Editing a nanobody against DNA-deoxyinosine glycosylase

The target is a Bacteroidota DNA-deoxyinosine glycosylase: MIEKHPFPPFVPKDCKILVIGSFPGKESTQAKREDDWFYGAKRNQFWKLLENVYNIELKTKDDKKNLFNKAKIGITDIIESCERKENSNSDSNLINKTYNSKLAEIIETNPIDKILFTSKGVKNEFCQHFKVPENVNLITLPSPSPIYRRMSFERKAEIYKIHFPKL

The starting nanobody is: EVQLVESGGGLVQPGGSLRLSCTASGMISSANRMGWYRQAPGNQRELAATIFSNGRTYYADSVKGRFTISRDKNTVYLQMNSLKPEDTAVYYCHLRILVGLLFPIPYWGQGTQVTVSS

The two are predicted to dock like this:
Amino acid sequence: MIEKHPFPPFVPKDCKILVIGSFPGKESTQAKREDDWFYGAKRNQFWKLLENVYNIELKTKDDKKNLFNKAKIGITDIIESCERKENSNSDSNLINKTYNSKLAEIIETNPIDKILFTSKGVKNEFCQHFKVPENVNLITLPSPSPIYRRMSFERKAEIYKIHFPKL
Amino acid sequence: EVQLVESGGGLVQPGGSLRLSCTASGMISSANRMGWYRQAPGNQRELAATIFSNGRTYYADSVKGRFTISRDKNTVYLQMNSLKPEDTAVYYCHLRILVGLLFPIPYWGQGTQVTVSS
Repeated sequence: MIEKHPFPPFVPKDCKILVIGSFPGKESTQAKREDDWFYGAKRNQFWKLLENVYNIELKTKDDKKNLFNKAKIGITDIIESCERKENSNSDSNLINKTYNSKLAEIIETNPIDKILFTSKGVKNEFCQHFKVPENVNLITLPSPSPIYRRMSFERKAEIYKIHFPKL
Repeated sequence: EVQLVESGGGLVQPGGSLRLSCTASGMISSANRMGWYRQAPGNQRELAATIFSNGRTYYADSVKGRFTISRDKNTVYLQMNSLKPEDTAVYYCHLRILVGLLFPIPYWGQGTQVTVSS
């Protein structure tokens, strides 16, 4: 079954930093929830990490968008559509991928100087299919997935704090 | 190969004006991104102003309201008004050409010195 990315890229005016992931989980692509957004799965740590970094609450989609507008952070994924082998949330089981056709335009029409990837796998796949100018800093964040157990939440938050902009 | 020819730098008193220009030789289109970076001694090169491929303009906060970027075909201009000593830097013309799918190629001018001093 072909799954389509349920969320358009979010790109604030004069975006400086772009967060890039792979593709949302089945919970977002196979069930429609009104307040769902990037990294919206209940156990995903992405928004909890940013609450820690900025010392704020991010309860609604609008809270998250307001933060990203203020911080000039955009968010998108590299995959536009794909299929899941064995109906798994694992990125390694994504096949028959169609890549994000808007990504080059986003990078070329915004003053982006840093890209934050949510895993090594995403960065590696990005570099195979896309190329950016040498003056754009490419950073890998520790995965916000709870199954990434090599690093504590506190250590992830320290690394996120280093790379996310101050308000 | 694309070449960038810059002109218009120099010495000016605080409050003065300069107009930089940069002409790209070779085959480029209006969809290519053009702009200006600057680098003061001891600092990293920073984006000062650009015209993006979709025609939008961007200005760093330090130059908003004083600098105006414009473009006529292969030539980009930077009108710099109300110049301050802090604007003293080498100004580099920058062009990005998107070739194929997602393959931007950066081009840089040799740089032109702008000095603002009394």

The site includes the target's helical stretch from A104 to T109, the adjoining N110 and P111, and loops around D14 and from F130 to N135. At the start, the binder's CDR1 and CDR2 meet the end of the helix, with CDR2 also reaching target D14, while CDR3 lies by target E108 and K131. Numbering is sequential along each chain and follows no antibody scheme.

All structures and binding outcomes here are computed, not measured. Each trial edits the parent sequence, meaning the best design so far.

1. Is the F52Y variant a stronger binder? No, it is predicted to be weaker. In CDR2, F52 rests against target T109, N110 and P111, whereas the variant has no reliable placement. The added hydroxyl may be hard to accommodate there.

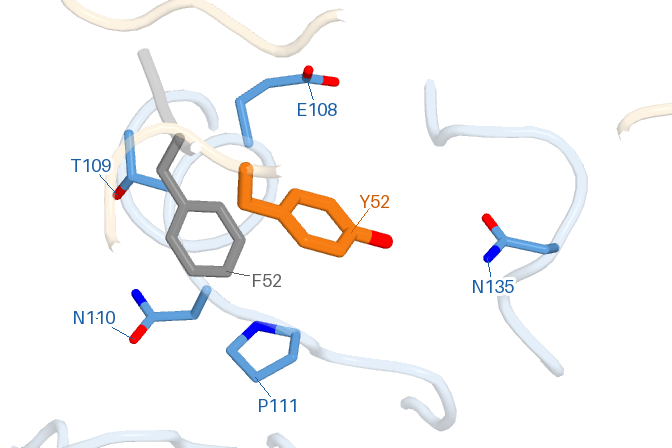
F52Y near target T109, N110 and P111, with the old side chain gray, the new one orange and target residues blue. Here and below, any dashes link polar atoms that lie close in one sampled model; some don't hold up in repeat predictions, and the text doesn't count them.

2. What verdict would you give N54G with L101I? Unfavourable; predicted binding goes down. Binder N54 leans on target T109, and binder L101 grazes target A104. The variant's pose is uncertain, and neither edit can be blamed alone.

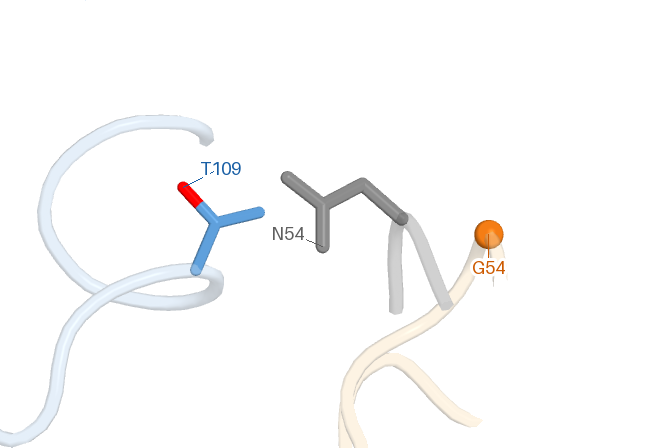
N54G beside target T109, with the variant laid onto the earlier pose.

3. Does N54G with F103Y bind less or more avidly than the parent sequence? Less avidly, by prediction. The original residues touch target T109 and K131 respectively, but no trustworthy pose shows what their replacements do.

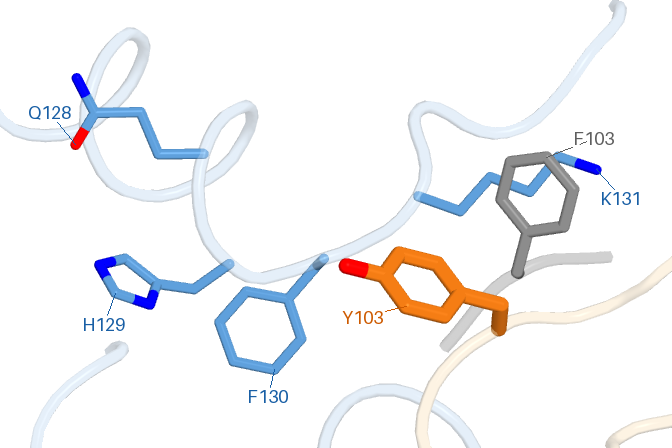
F103Y near target H129, F130 and K131.

4. Do L102R and F103Y make a stronger binder? Yes, far stronger in the prediction, and both CDR3 edits are carried forward. Binder L102 lies against target F130 and forms a backbone hydrogen bond with target K131, which binder F103 also touches. The new R102 only brushes target A104, H129 and K131, and Y103 only brushes that same lysine. These lighter contacts do not explain the gain.

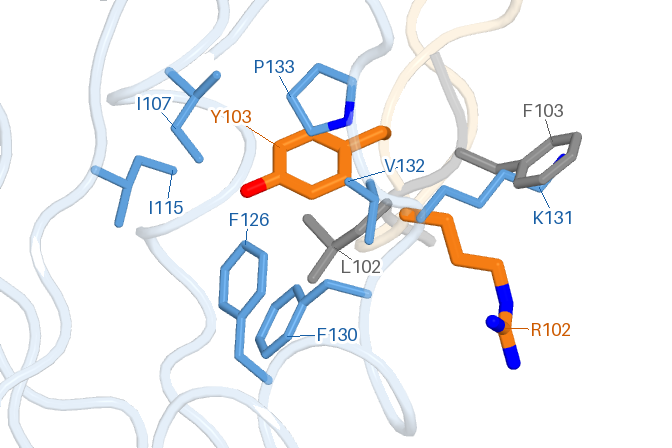
L102R and F103Y near target F130, K131 and V132.

5. How would you judge R33G with Y58F? Very unfavourable; predicted binding falls sharply. In CDR1, R33 hydrogen-bonds to the backbone of target E108 and N110, while glycine holds no lasting contact. Binder F58 keeps the tyrosine's packing against target D14 and P111, so losing arginine seems the likelier cause, though it is not isolated.

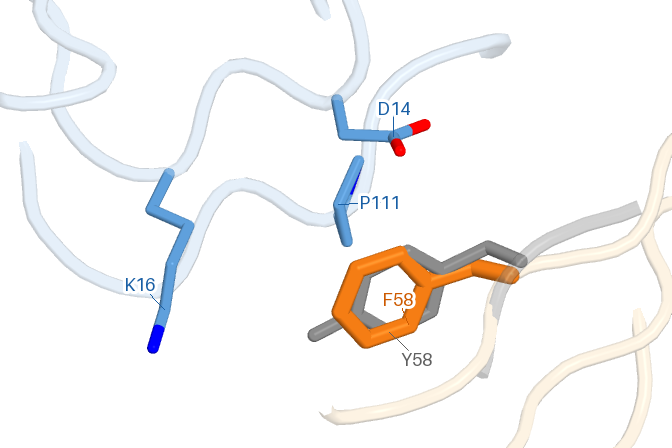
Y58F near target D14, K16 and P111.

6. Would S53A bind less or more avidly? Far less avidly, as modelled. Binder S53 only skims target T109, and the variant has no dependable pose. So faint a contact does not account for so large a loss.

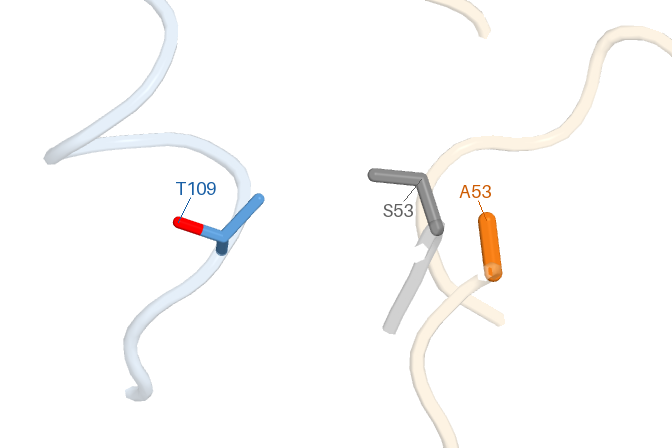
S53A beside target T109.

7. Is the variant with Y58H and P104M a stronger binder? Yes, it is predicted to be stronger, and it becomes the parent sequence. Binder H58 keeps the packing against target D14 and P111 and adds a hydrogen bond to the aspartate. Where binder P104 rests on target E108, methionine also reaches target A104, I107, F130, V132 and P133, and its backbone bonds to that of target K131. It plausibly fills a greasy hollow while supplying the backbone NH that proline lacks, but this trial cannot divide the credit.

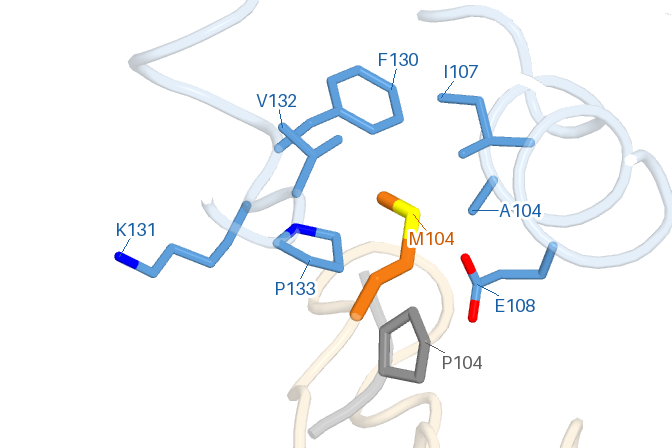
P104M among target A104, I107, E108 and F130 to P133.

8. What is your verdict on R102G with M104V? Very unfavourable; computed binding drops steeply. In the current parent sequence, R102 and M104 both touch target F130 and pair with the backbone of target K131. The variant cannot be placed reliably; flexible glycine may loosen that pairing, or valine may be too short.

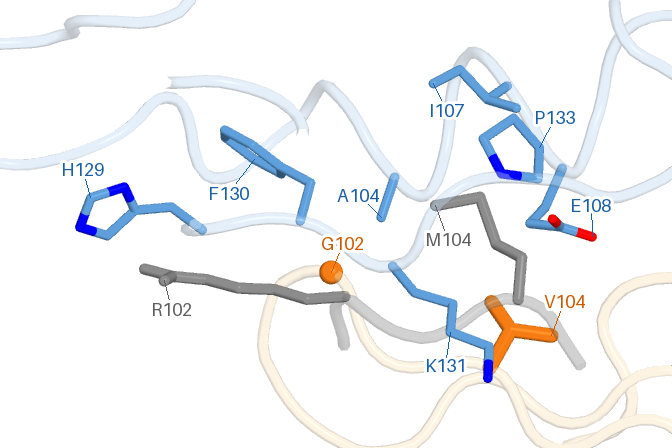
R102G and M104V near target I107, F130 and K131.

9. Does H58K bind less or more avidly? Far less avidly, the prediction says. Binder H58 sits against target D14 and P111, hydrogen-bonding to the former, while the lysine variant finds no convincing pose. A ring seems to matter more here than a charge opposite to the aspartate's.

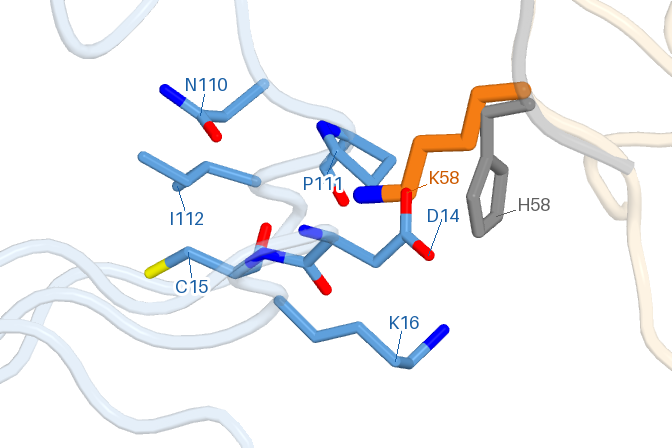
H58K near target D14, K16 and P111, with the variant laid onto the earlier pose.

10. Is R33S a stronger binder? No, it is modelled as weaker. Arginine hydrogen-bonds to the backbone of target I107 and N110, whereas serine bonds to target E108. New hydrogen bonds appear in CDR2, but binder R96 loses its salt bridge to target E108. The long, positive arginine probably better suits the carbonyls exposed at the helix's end.

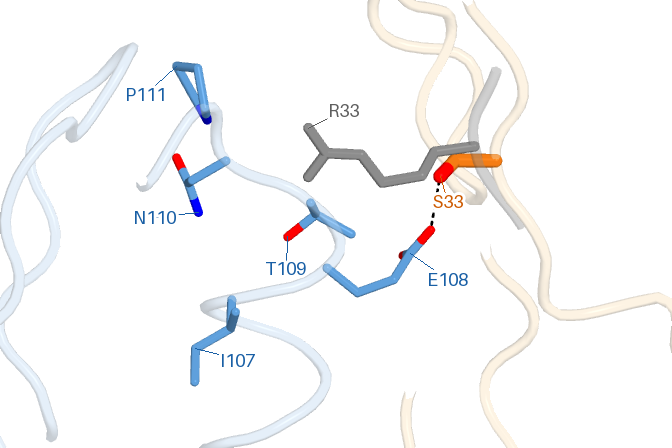
R33S beside target I107 to P111.

11. How would you rate R102P with P106L? Very unfavourable; predicted binding falls a long way. Binder R102 pairs with the backbone of target K131, and binder P106 rests on target P133. The variant's placement is unresolved. Proline at 102 could disrupt the pairing, though either edit may contribute.

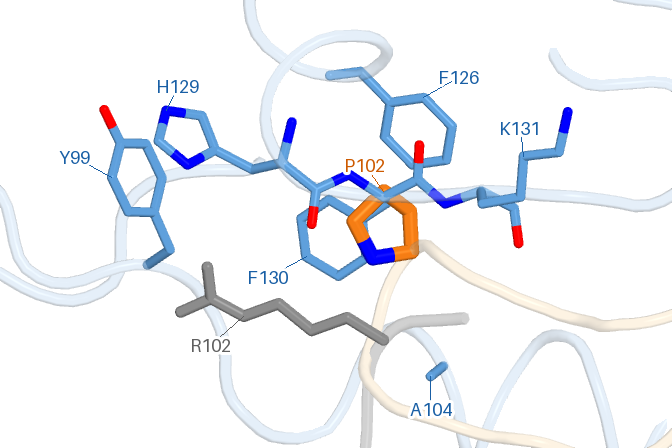
R102P near target F130 and K131, with the variant laid onto the earlier pose.

12. Will L101I alone bind less or more avidly? Less avidly, as computed. The residue trades a glancing contact with target A104 for packing against target S101, while binder H58 loses its hydrogen bond to target D14. Branching nearer the backbone may disturb the wider fit.

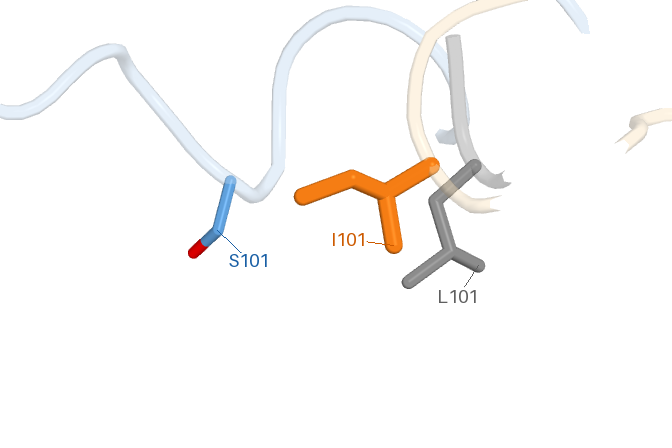
L101I beside target S101.

13. Does M104I make a stronger binder? Yes, predicted binding is stronger, and the edit is kept. Isoleucine gives up target F130 but retains the other hydrophobic contacts and the backbone bond to target K131. Binder Y103 now meets target F130, binder I105 meets target K131, and binder R102 bonds to the backbone of target H129. The stiffer side chain may help seat the whole loop.

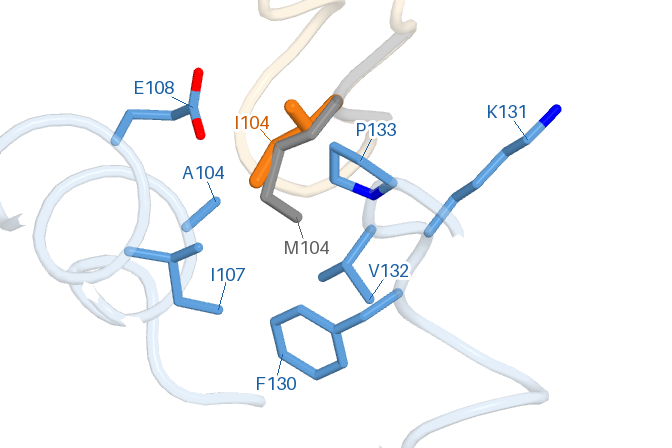
M104I among target A104, I107, V132 and P133.

14. What verdict would you give P106R? Very unfavourable; modelled binding drops sharply. Proline lies against target P133, whereas arginine scarcely reaches target E134. The binder shifts, and although its R33 gains a salt bridge to target E108, its R33 and R56 lose their bonds to the backbone of target N110 and T109.

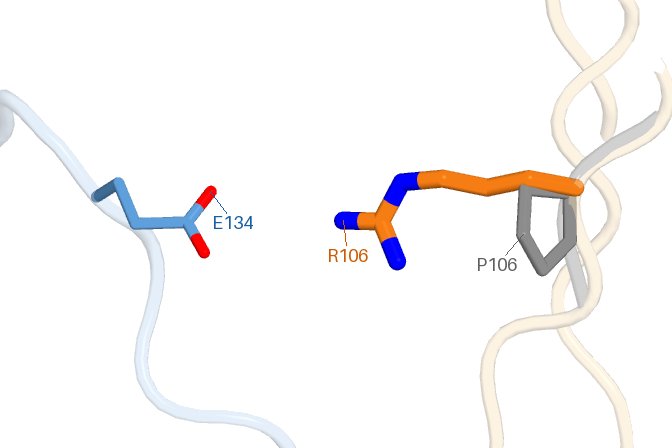
P106R near target E134, with the old binder laid onto the new pose.

15. Does P106K bind less or more avidly than the parent sequence? Far less avidly, by prediction. Lysine loses target P133 and finds no stable partner. The pose shifts here too, breaking the same backbone bonds, which suggests that a long, charged side chain fits this position poorly.

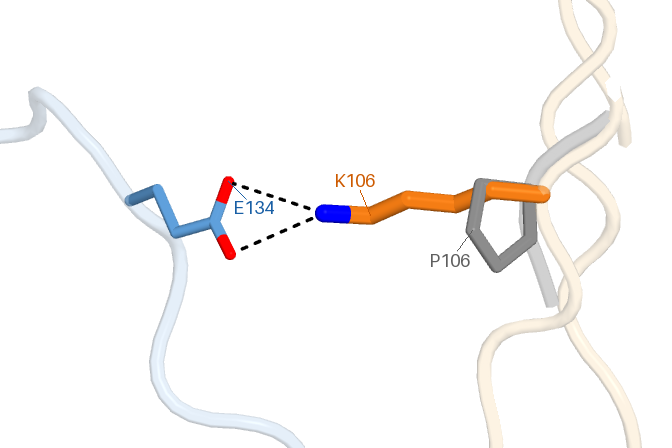
P106K near target E134, with the old binder laid onto the new pose.

16. Is P106L alone a stronger binder? No, it is expected to be weaker. Leucine still touches target P133, which may explain why it costs less than arginine or lysine. Yet hydrogen bonds to target D14 and H129 disappear, as does binder W108's packing against target N135. Proline's rigidity probably matters too.

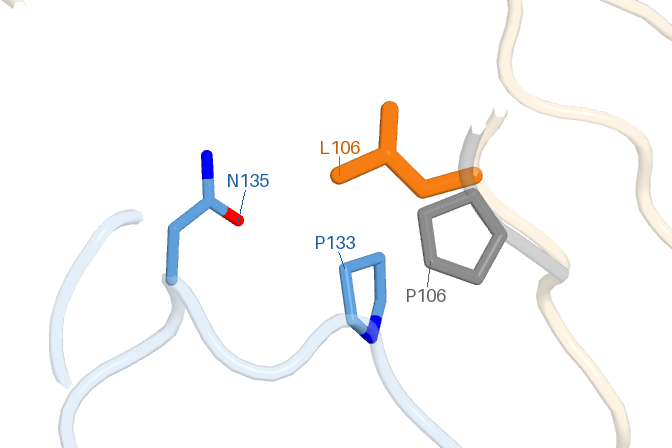
P106L near target P133 and N135.

17. How would you judge H58Y? Favourable; predicted binding goes up, and the restored tyrosine is kept. It lacks histidine's hydrogen bond but still covers target D14 and P111, and binder L47 regains contact with that proline. Packing appears to outweigh the bond, which also suggests that P104M drives the gain in trial 7.

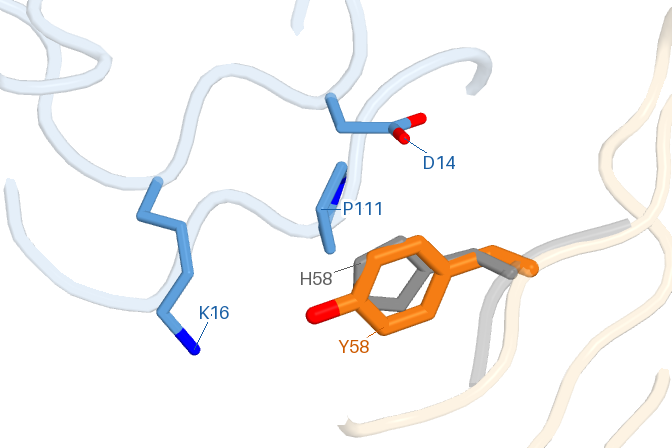
H58Y near target D14, K16 and P111.

18. Would L98R bind less or more avidly? About equally, as predicted, so the parent sequence stays. Leucine just grazes target A104, while arginine lies against target A104, E105 and E108. The extra contact brings no clear benefit, perhaps because ordering a flexible, hydrated side chain has its own cost.

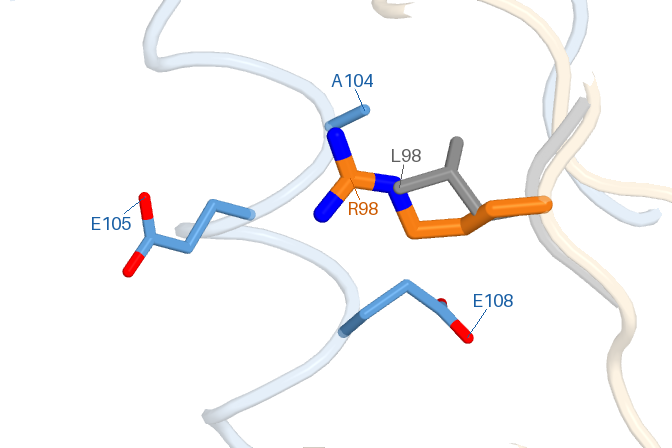
L98R near target A104, E105 and E108.

The best design overall comes from trial 17, differs from the start by L102R, F103Y and P104I, and is predicted to bind far better: EVQLVESGGGLVQPGGSLRLSCTASGMISSANRMGWYRQAPGNQRELAATIFSNGRTYYADSVKGRFTISRDKNTVYLQMNSLKPEDTAVYYCHLRILVGLRYIIPYWGQGTQVTVSS

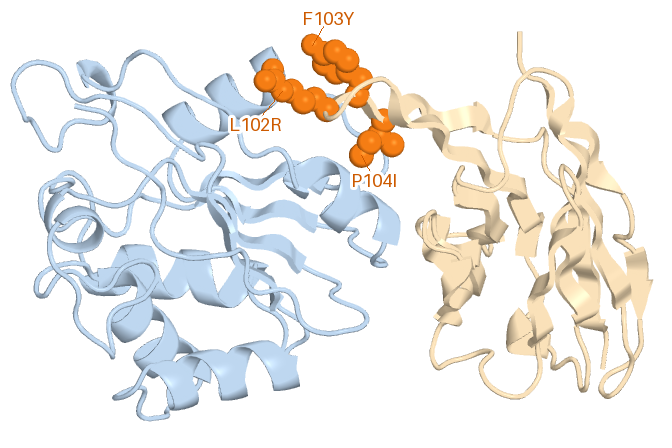
The final complex, with the target pale blue, the binder pale orange and side chains that differ from the start as orange spheres.

For this target, the predictions favour a CDR3 that pairs with the backbone of target K131 and puts a sizeable hydrophobic residue at binder position 104, isoleucine being the best tried, between the helix and target V132 and P133. Binder R102 and Y103 are favoured as a pair, with their separate contributions unknown, and binder P106 is preferred against target P133.

At the helix's end, the predictions favour binder R33 for bonding to the backbone, F52 for packing, and Y58 as an aromatic cover for target D14 and P111. Binder R56 and R96 form modelled salt bridges to target D14 and E108, though no trial edits them.

The predictions discourage small residues at binder position 33, a hydroxyl on the ring at 52, lysine at 58, long positive side chains at 106, and even the mild edits S53A and L101I. An added contact does not by itself improve predicted binding, so check what each edit does to the rest of the interface.